# Shaping a nanobody against a DUF2147 protein

The target is a DUF2147 domain-containing protein from Rhodobacterales.

Target sequence: MLALPVQADVVHGVWQTQPDDKGQIGHVRISDCGAALCGTIVRAYDKTGNEITTKNVGKQIVSKMTPTAGGAYEGRVLVPKFNRSLNGKMEVKGKRLKISGCLLGICNSRTWIRVN

Starting nanobody, numbered sequentially rather than by an antibody scheme: QVQLQESGGGLVEAGGSLRLSCLGSGLVSDLFAVGWFRQAPGKEREFVASIYLDSGSTNYADSVKGRFTISRDNAKNTVYLQMSSLKPEDTAVYYCAGQVGARFAVWGQGTQVTVSS

This is the structural model for those sequences.
């Protein structure tokens, strides 16, 4: 019996973050981590577009993401500047990934763009 | 493909103001950000300012903070650089550039800004 190919999760891949307050951006790889999804910073770039090495490369900034109703995911998001973990959500629409997190009743979202 | 065209350059007295415009055409939705760079004669091109097109987040070189403001009008596919309190050292060719992926890969032709003393 031939097994059908298993489709990768639509959120798998590499995503480019929005810039931080220094204009730095990252590439985050989202992949399986056990029964959940995790995201790790695999490359960083400065505000002029040059690749740089930072302490954030290698950090897992999305973790414990599990599906919810409606095709979104809930889990944890690490804010590297403050080293603070938040309750987070992520949702894919085409080439865009919306990442949201809440701290003290204030919620922010960011949109990451698929690289591959 | 994306094309960028600068306008608004010219001659201005020190202390004066100018507004540069960067008009995008083509697949402008592929850009993450638009930035302004400048190059004075005999110097390397330097970063001036950038704006991330999705969120509106901005970054500035230290030499222009408080004097220059970058802004966008996504409906017009235009990014502006409002320059105030201009100094002779701001004299340069100003380029707008589009960030494709992580790199500024699409460049305009440049517009000359000359600040007289």
């Amino acid at each position: 019996m031939l097994a059908l190919p298993v489709q990768a999760d639509v959120v798998h891949g590499v995503w480019q973050t929005q810039p931080d307050d220094k204009g730095q951006i990252g590439h985050v790889r989202i992949s399986d981590c056990g029964a959940a999804l995790c995201g790790t910073i695999v490359r960083a770039y400065d505000k002029t577009g040059n690749e740089i090495t930072t302490k954030n490369v290698g950090k897992q900034i999305v973790s414990k993401m599990t599906p919810t109703a409606g095709g979104a995911y809930e889990g944890r998001v690490l804010v590297p500047k403050f080293n603070r973990s938040l309750n987070g959500k992520m949702e894919v629409k085409g080439k865009r990934l919306k990442i949201s997190g809440c701290l003290l009743g204030i919620c922010n979202s960011r949109t990451w763009i698929r690289v591959n | 493909q994306v094309q960028l065209q600068e306008s608004g350059g010219g001659l201005v007295e020190a202390g004066g103001s100018l507004r540069l415009s960067c008009l995008g055409s083509g697949l402008v939705s592929d850009l993450f950000a638009v930035g302004w760079f400048r190059q004075a004669p005999g110097k390397e091109r330097e970063f001036v300012a950038s704006i991330y097109l999705d969120s509106g987040s901005t970054n500035y070189a230290d030499s222009v903070k408080g004097r220059f403001t970058i802004s966008r009008d996504n409906a017009k596919n235009t990014v502006y650089l409002q320059m105030s309190s201009l100094k002779p050292e701001d004299t340069a060719v100003y380029y707008c550039a589009g960030q494709v992926g992580a790199r500024f890969a699409v460049w305009g032709q440049g517009t000359q800004v000359t600040v007289s003393s």

All structures and binding outcomes here come from computation, not measurement.

## CDR contacts around target Q16 and P19

Given Y52R and A102G, the first mutant is expected to bind far less well than the template, meaning the best design so far, here the starting nanobody. In the template, binder Y52 lies against target Q18 and P19, while binder A102 rests on target Y45 and hydrogen-bonds through its backbone to target Q16. The mutant cannot be placed reliably on the target. Losing either the aromatic ring or the alanine methyl group could be responsible.

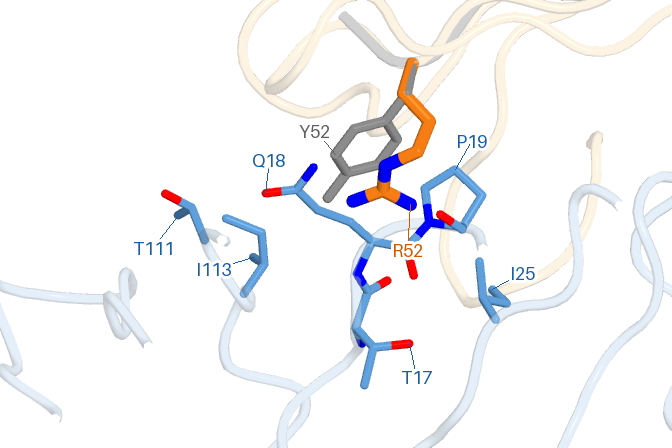
Y52R is laid onto the template's pose near target Q18 and P19, with the old side chain gray, the new one orange and target residues blue. Each close-up shows one of several predicted models, with close polar atoms joined by dashes; the description keeps to bonds found in a majority of the models.

When F32W and S55Y are modeled, the complex is greatly destabilized. Binder F32 in CDR1 normally sits against target Q16 and I113, and binder S55 in CDR2 just grazes target Q18. Both replacements add bulk, so crowding may explain why no dependable binding arrangement emerges, but neither can be singled out.

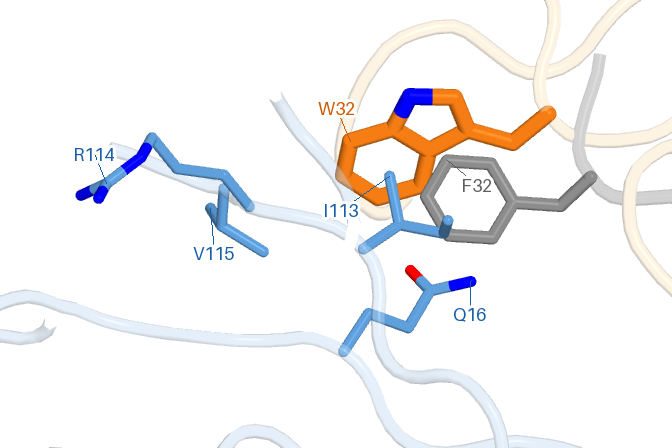
F32W is shown beside target Q16, I113, R114 and V115.

R103N is a large predicted loss for binding. This CDR3 arginine only brushes target G49, yet with the shorter, neutral asparagine the nanobody's placement becomes uncertain. So slight a contact does not explain the result.

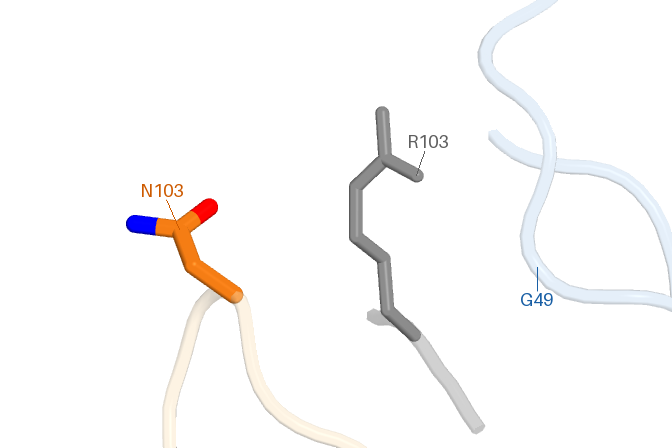
R103N is laid onto the template's pose beside target G49.

Following G101L, the nanobody is predicted to bind much less tightly. Binder G101 in CDR3 makes a backbone hydrogen bond to target Q16, and the mutant yields no trustworthy complex for comparison. Leucine adds bulk and restricts the backbone, which this particular template may accommodate poorly.

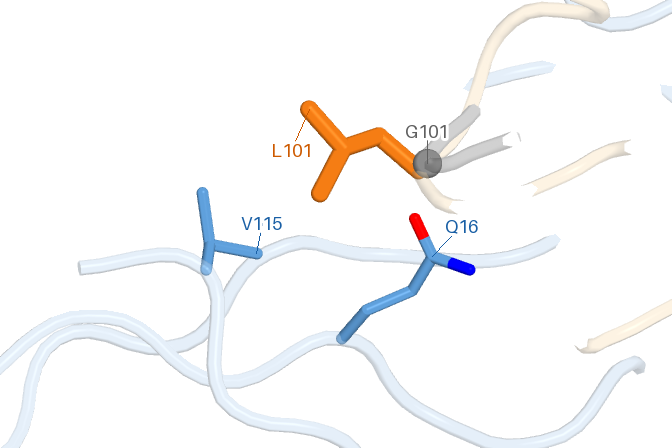
G101L is shown with target Q16 and V115.

The next pair is D54L and G101R, and the predicted result is a far looser binder, with no settled position on the target. Leucine cannot keep the salt bridge from binder D54 to target R96, and arginine puts a long, charged side chain where the binder's backbone meets target Q16. Either could do the damage.

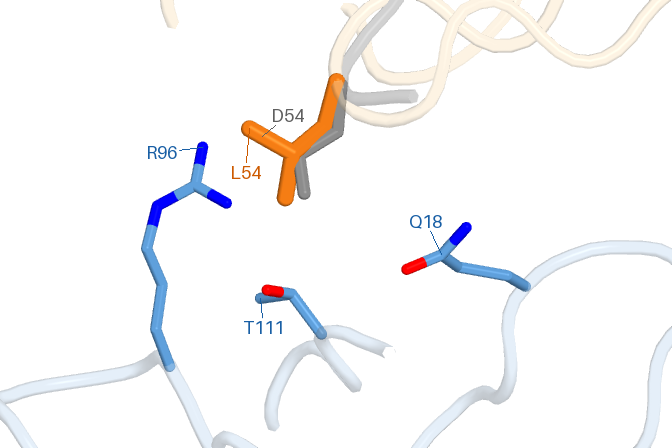
D54L is laid onto the template's pose near target Q18, R96 and T111.

## The aromatic side chains and their neighbors

The predicted effect of Y52I is much weaker binding. Isoleucine is hydrophobic, but it branches close to the backbone and lacks the flat face that binder Y52 offers target Q18 and P19. No reliable complex forms in the model, and this time the loss belongs to position 52 alone.

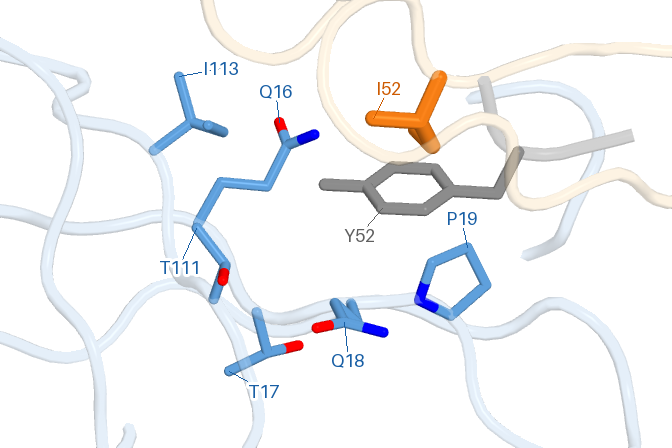
Y52I is shown with target Q18, P19 and their neighbors.

Given Y52L, the mutant is again expected to fall far short of the template, and its placement is unresolved. Moving the branch farther from the backbone does not help. Aromatic rings often stack well on proline, so target P19 may favor tyrosine's shape over general hydrophobicity.

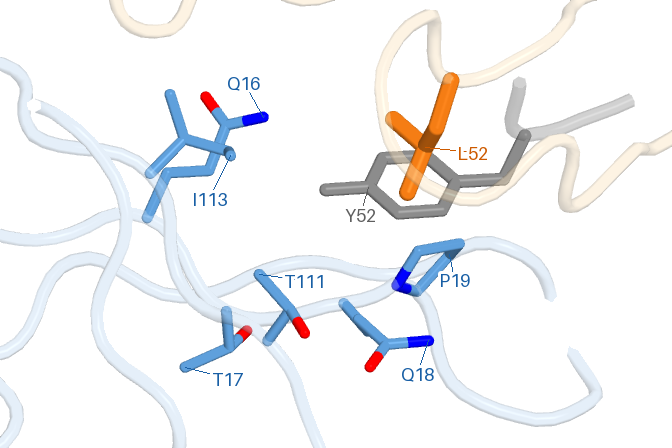
Y52L is shown near target Q18, P19, T111 and I113.

When F32L is modeled, the complex is severely destabilized and has no well-defined geometry. Leucine keeps the nonpolar character of binder F32 but is smaller and not flat. It plausibly covers target Q16 and I113 less well than the ring does.

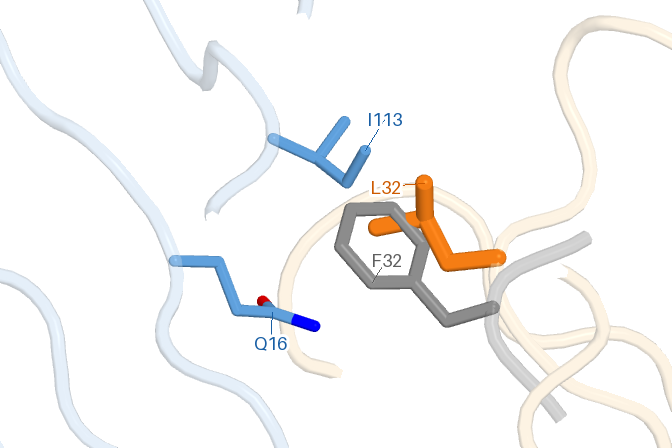
F32L is shown beside target Q16 and I113.

F32R with S55N is a heavy predicted loss for binding. A charged side chain replaces the ring beside nonpolar target I113, while asparagine alters a marginal contact with target Q18. Position 32 is the natural suspect given F32L, but the replacements are not separated and the mutant offers no credible contacts to inspect.

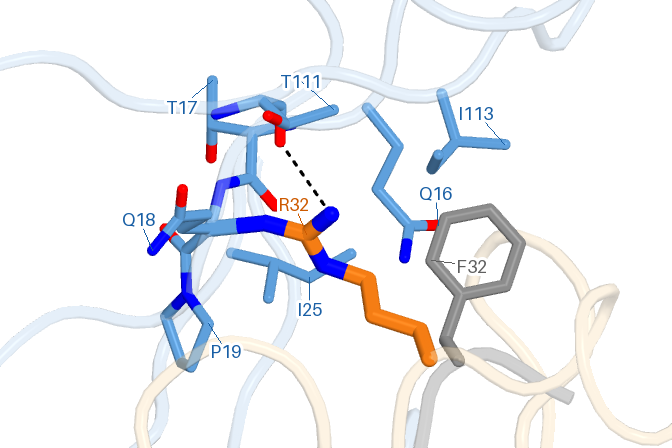
F32R is shown among target residues including Q16, I25 and I113.

Following S57D and F104M, the nanobody is expected to bind far more weakly. In the template, binder S57 skims target P19 and binder F104 leans on target T48. The mutant has no convincing fit, which could reflect the new charge in CDR2, the missing ring in CDR3, or both.

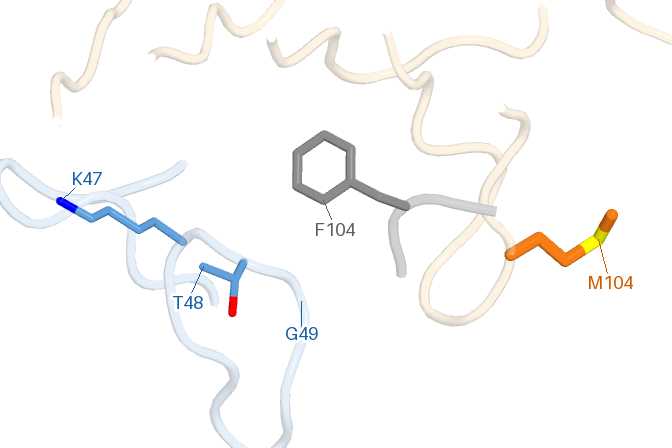
F104M is laid onto the template's pose beside target K47, T48 and G49.

With Y52M and A102Y under evaluation, the computed result is a much looser binder whose orientation is uncertain. Methionine removes the ring beside target P19, and tyrosine demands more room than binder A102 occupies against target Y45. Their effects cannot be told apart, and the starting nanobody remains the template.

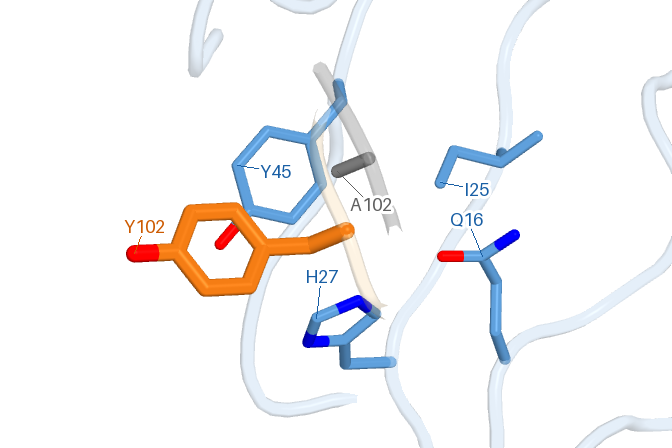
A102Y is shown with target Q16, I25, H27 and Y45.

## CDR3 and the target stretch from D46 to E51

For G56D with Q99R, the predicted effect is stronger binding. Binder Q99 only grazes target I25, whereas the longer R99 lies against it and donates a hydrogen bond to the backbone of target D46. Binder position 56 has no lasting target contact before or after. Elsewhere, binder Y52 loses its contact with target Q18, and binder N59 loses its hydrogen bond to the backbone of target G23. The new contacts suggest that R99 outweighs these losses, though a contribution from D56 cannot be excluded. Both replacements enter the template.

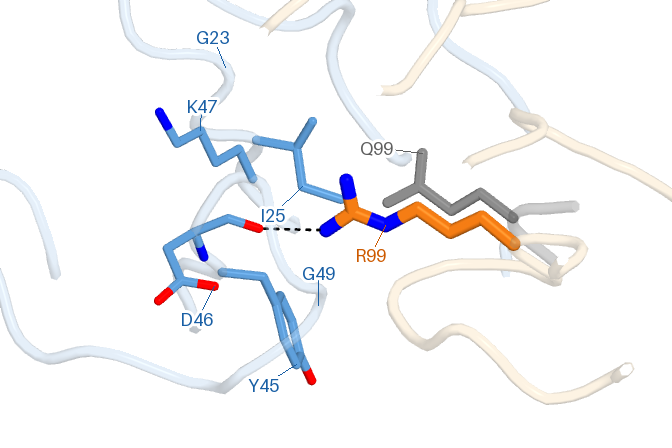
Q99R is shown with target I25, D46 and surrounding residues.

Given R103I, the mutant is expected to fall short of the new template. Binder R103 now forms a salt bridge with target E51, which isoleucine cannot make. I103 merely brushes target G49, and binder F32 also loses contact with target Q16. The missing charge pair is a plausible cause.

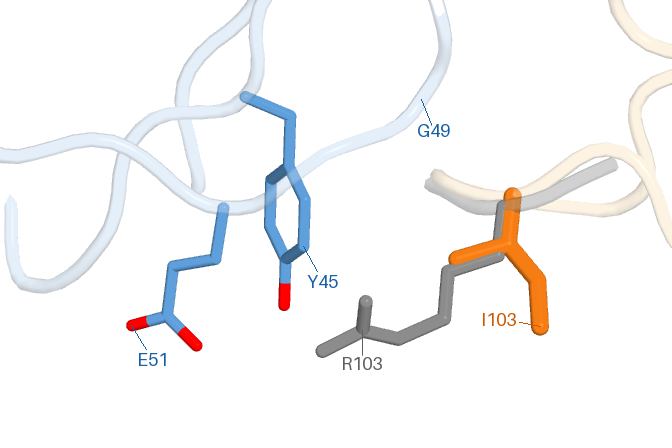
R103I is shown near target Y45, G49 and E51.

## CDR1 and the target strands

When V28I is modeled, the complex is stabilized. Neither valine nor isoleucine at this CDR1 position touches the target consistently, so the contacts do not explain the gain. The extra carbon might help support the loop from within, but that is conjecture. I28 joins the template.

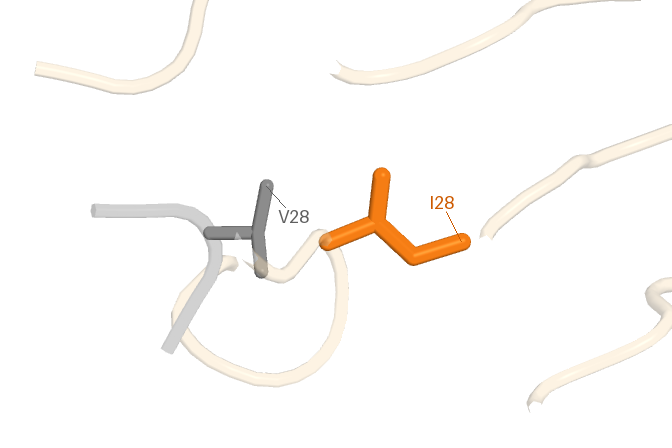
V28I is shown with no target residue close enough to draw.

F32Y is a predicted loss for binding. Binder F32 now nestles against target Q16, I25 and I113. Tyrosine gains a hydrogen bond to the backbone of target R114 but, of those packing partners, keeps only I113. The new bond apparently does not repay the lost packing or the cost of taking a hydroxyl group out of water.

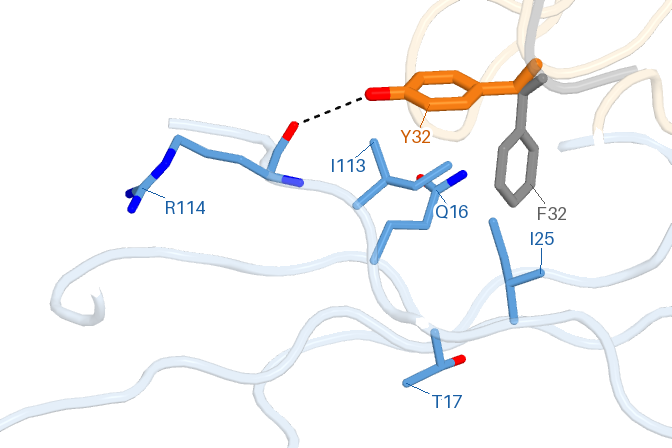
F32Y is shown with target Q16, I25, I113 and R114.

Following F32Y and F104Y together, the nanobody is predicted to bind less tightly. Binder Y32 contacts target Q16 and I113, while binder Y104 rests on target T48 as phenylalanine does. Both Y32 mutants lose the ring's contact with target I25, which suggests that this contact matters. Neither replacement is kept.

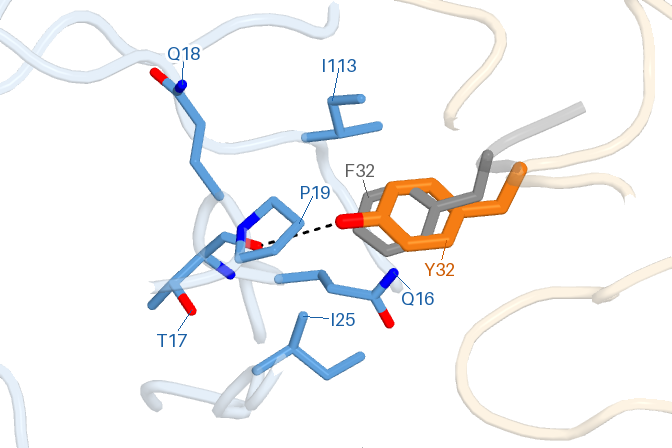
F32Y is shown near target Q16, P19, I25 and I113.

## CDR2 and CDR3 along the target's loops and strands

The pair under evaluation is N59M and G101L, and the modeled result is a tighter binder. Binder N59 lies against target K47, whereas the flexible M59 settles against target K22 and G23. Binder L101 keeps the backbone hydrogen bond to target Q16 and adds nonpolar contacts with target I113 and V115. Both are carried forward, and neither can take sole credit.

G101L alone is a large predicted loss in the starting nanobody, so its effect appears to depend on context. M59, the earlier accepted replacements, or both may allow leucine to fit.

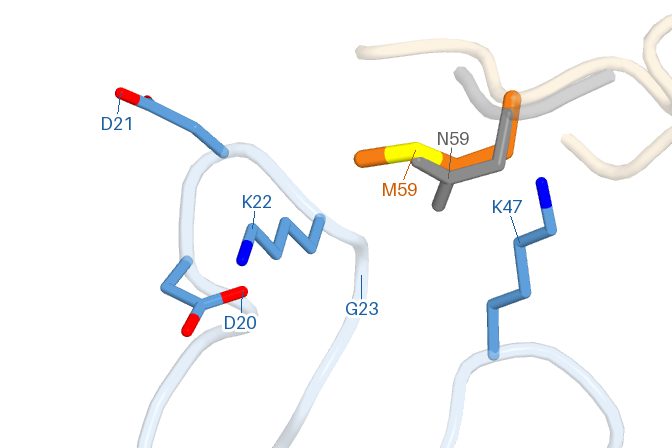
N59M is shown with target D20, D21, K22, G23 and K47.

With F104Y alone, binding is expected to get neither stronger nor weaker. Either ring rests on target T48, and although binder M59 picks up a contact with target K47, no clear benefit follows. This supports F32Y as the likelier cause of the earlier paired loss, though the templates differ. The template keeps F104.

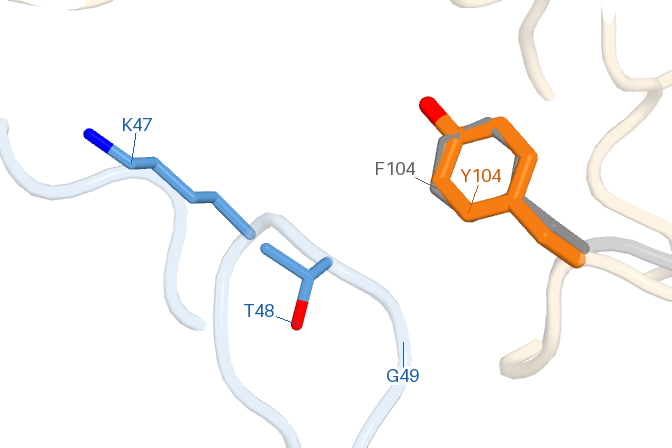
F104Y is shown beside target K47, T48 and G49.

## The whole interface

The best design carries V28I, G56D, N59M, Q99R and G101L. It is predicted to bind far better than the starting nanobody, and its interface is modeled with confidence.

Final sequence: QVQLQESGGGLVEAGGSLRLSCLGSGLISDLFAVGWFRQAPGKEREFVASIYLDSDSTMYADSVKGRFTISRDNAKNTVYLQMSSLKPEDTAVYYCAGRVLARFAVWGQGTQVTVSS

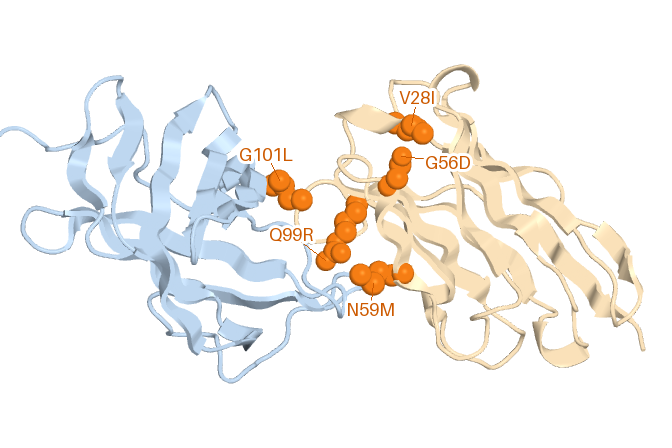
The final complex is shown with the target pale blue, the binder pale orange and the side chains that differ from the start as orange spheres.

The predictions favor a CDR3 that combines polar anchors with close packing. Binder R99 reaches the backbone of target D46, and binder R103 pairs with target E51. Binder L101 and A102 both hydrogen-bond to target Q16 through their backbones, with the leucine covering target I113 and V115 and the small alanine meeting target Y45. Binder position 104 accepts phenylalanine or tyrosine against target T48.

Outside CDR3, the models favor binder F32 against target I25, binder Y52 against target P19, binder M59 beside target K22 and G23, and the acidic binder D54 opposite target R96. The framework takes part too, though it is never varied: F47 meets target K47 and T48, and the backbone of binder Y60 hydrogen-bonds to target K47. Binder I28 and D56 are retained without a direct contact to explain their role.

The predictions argue against removing the ring at binder position 32 or 52, adding a hydroxyl at 32, or giving up the arginine at 103. They support leucine at 101 only in the company of the other accepted replacements.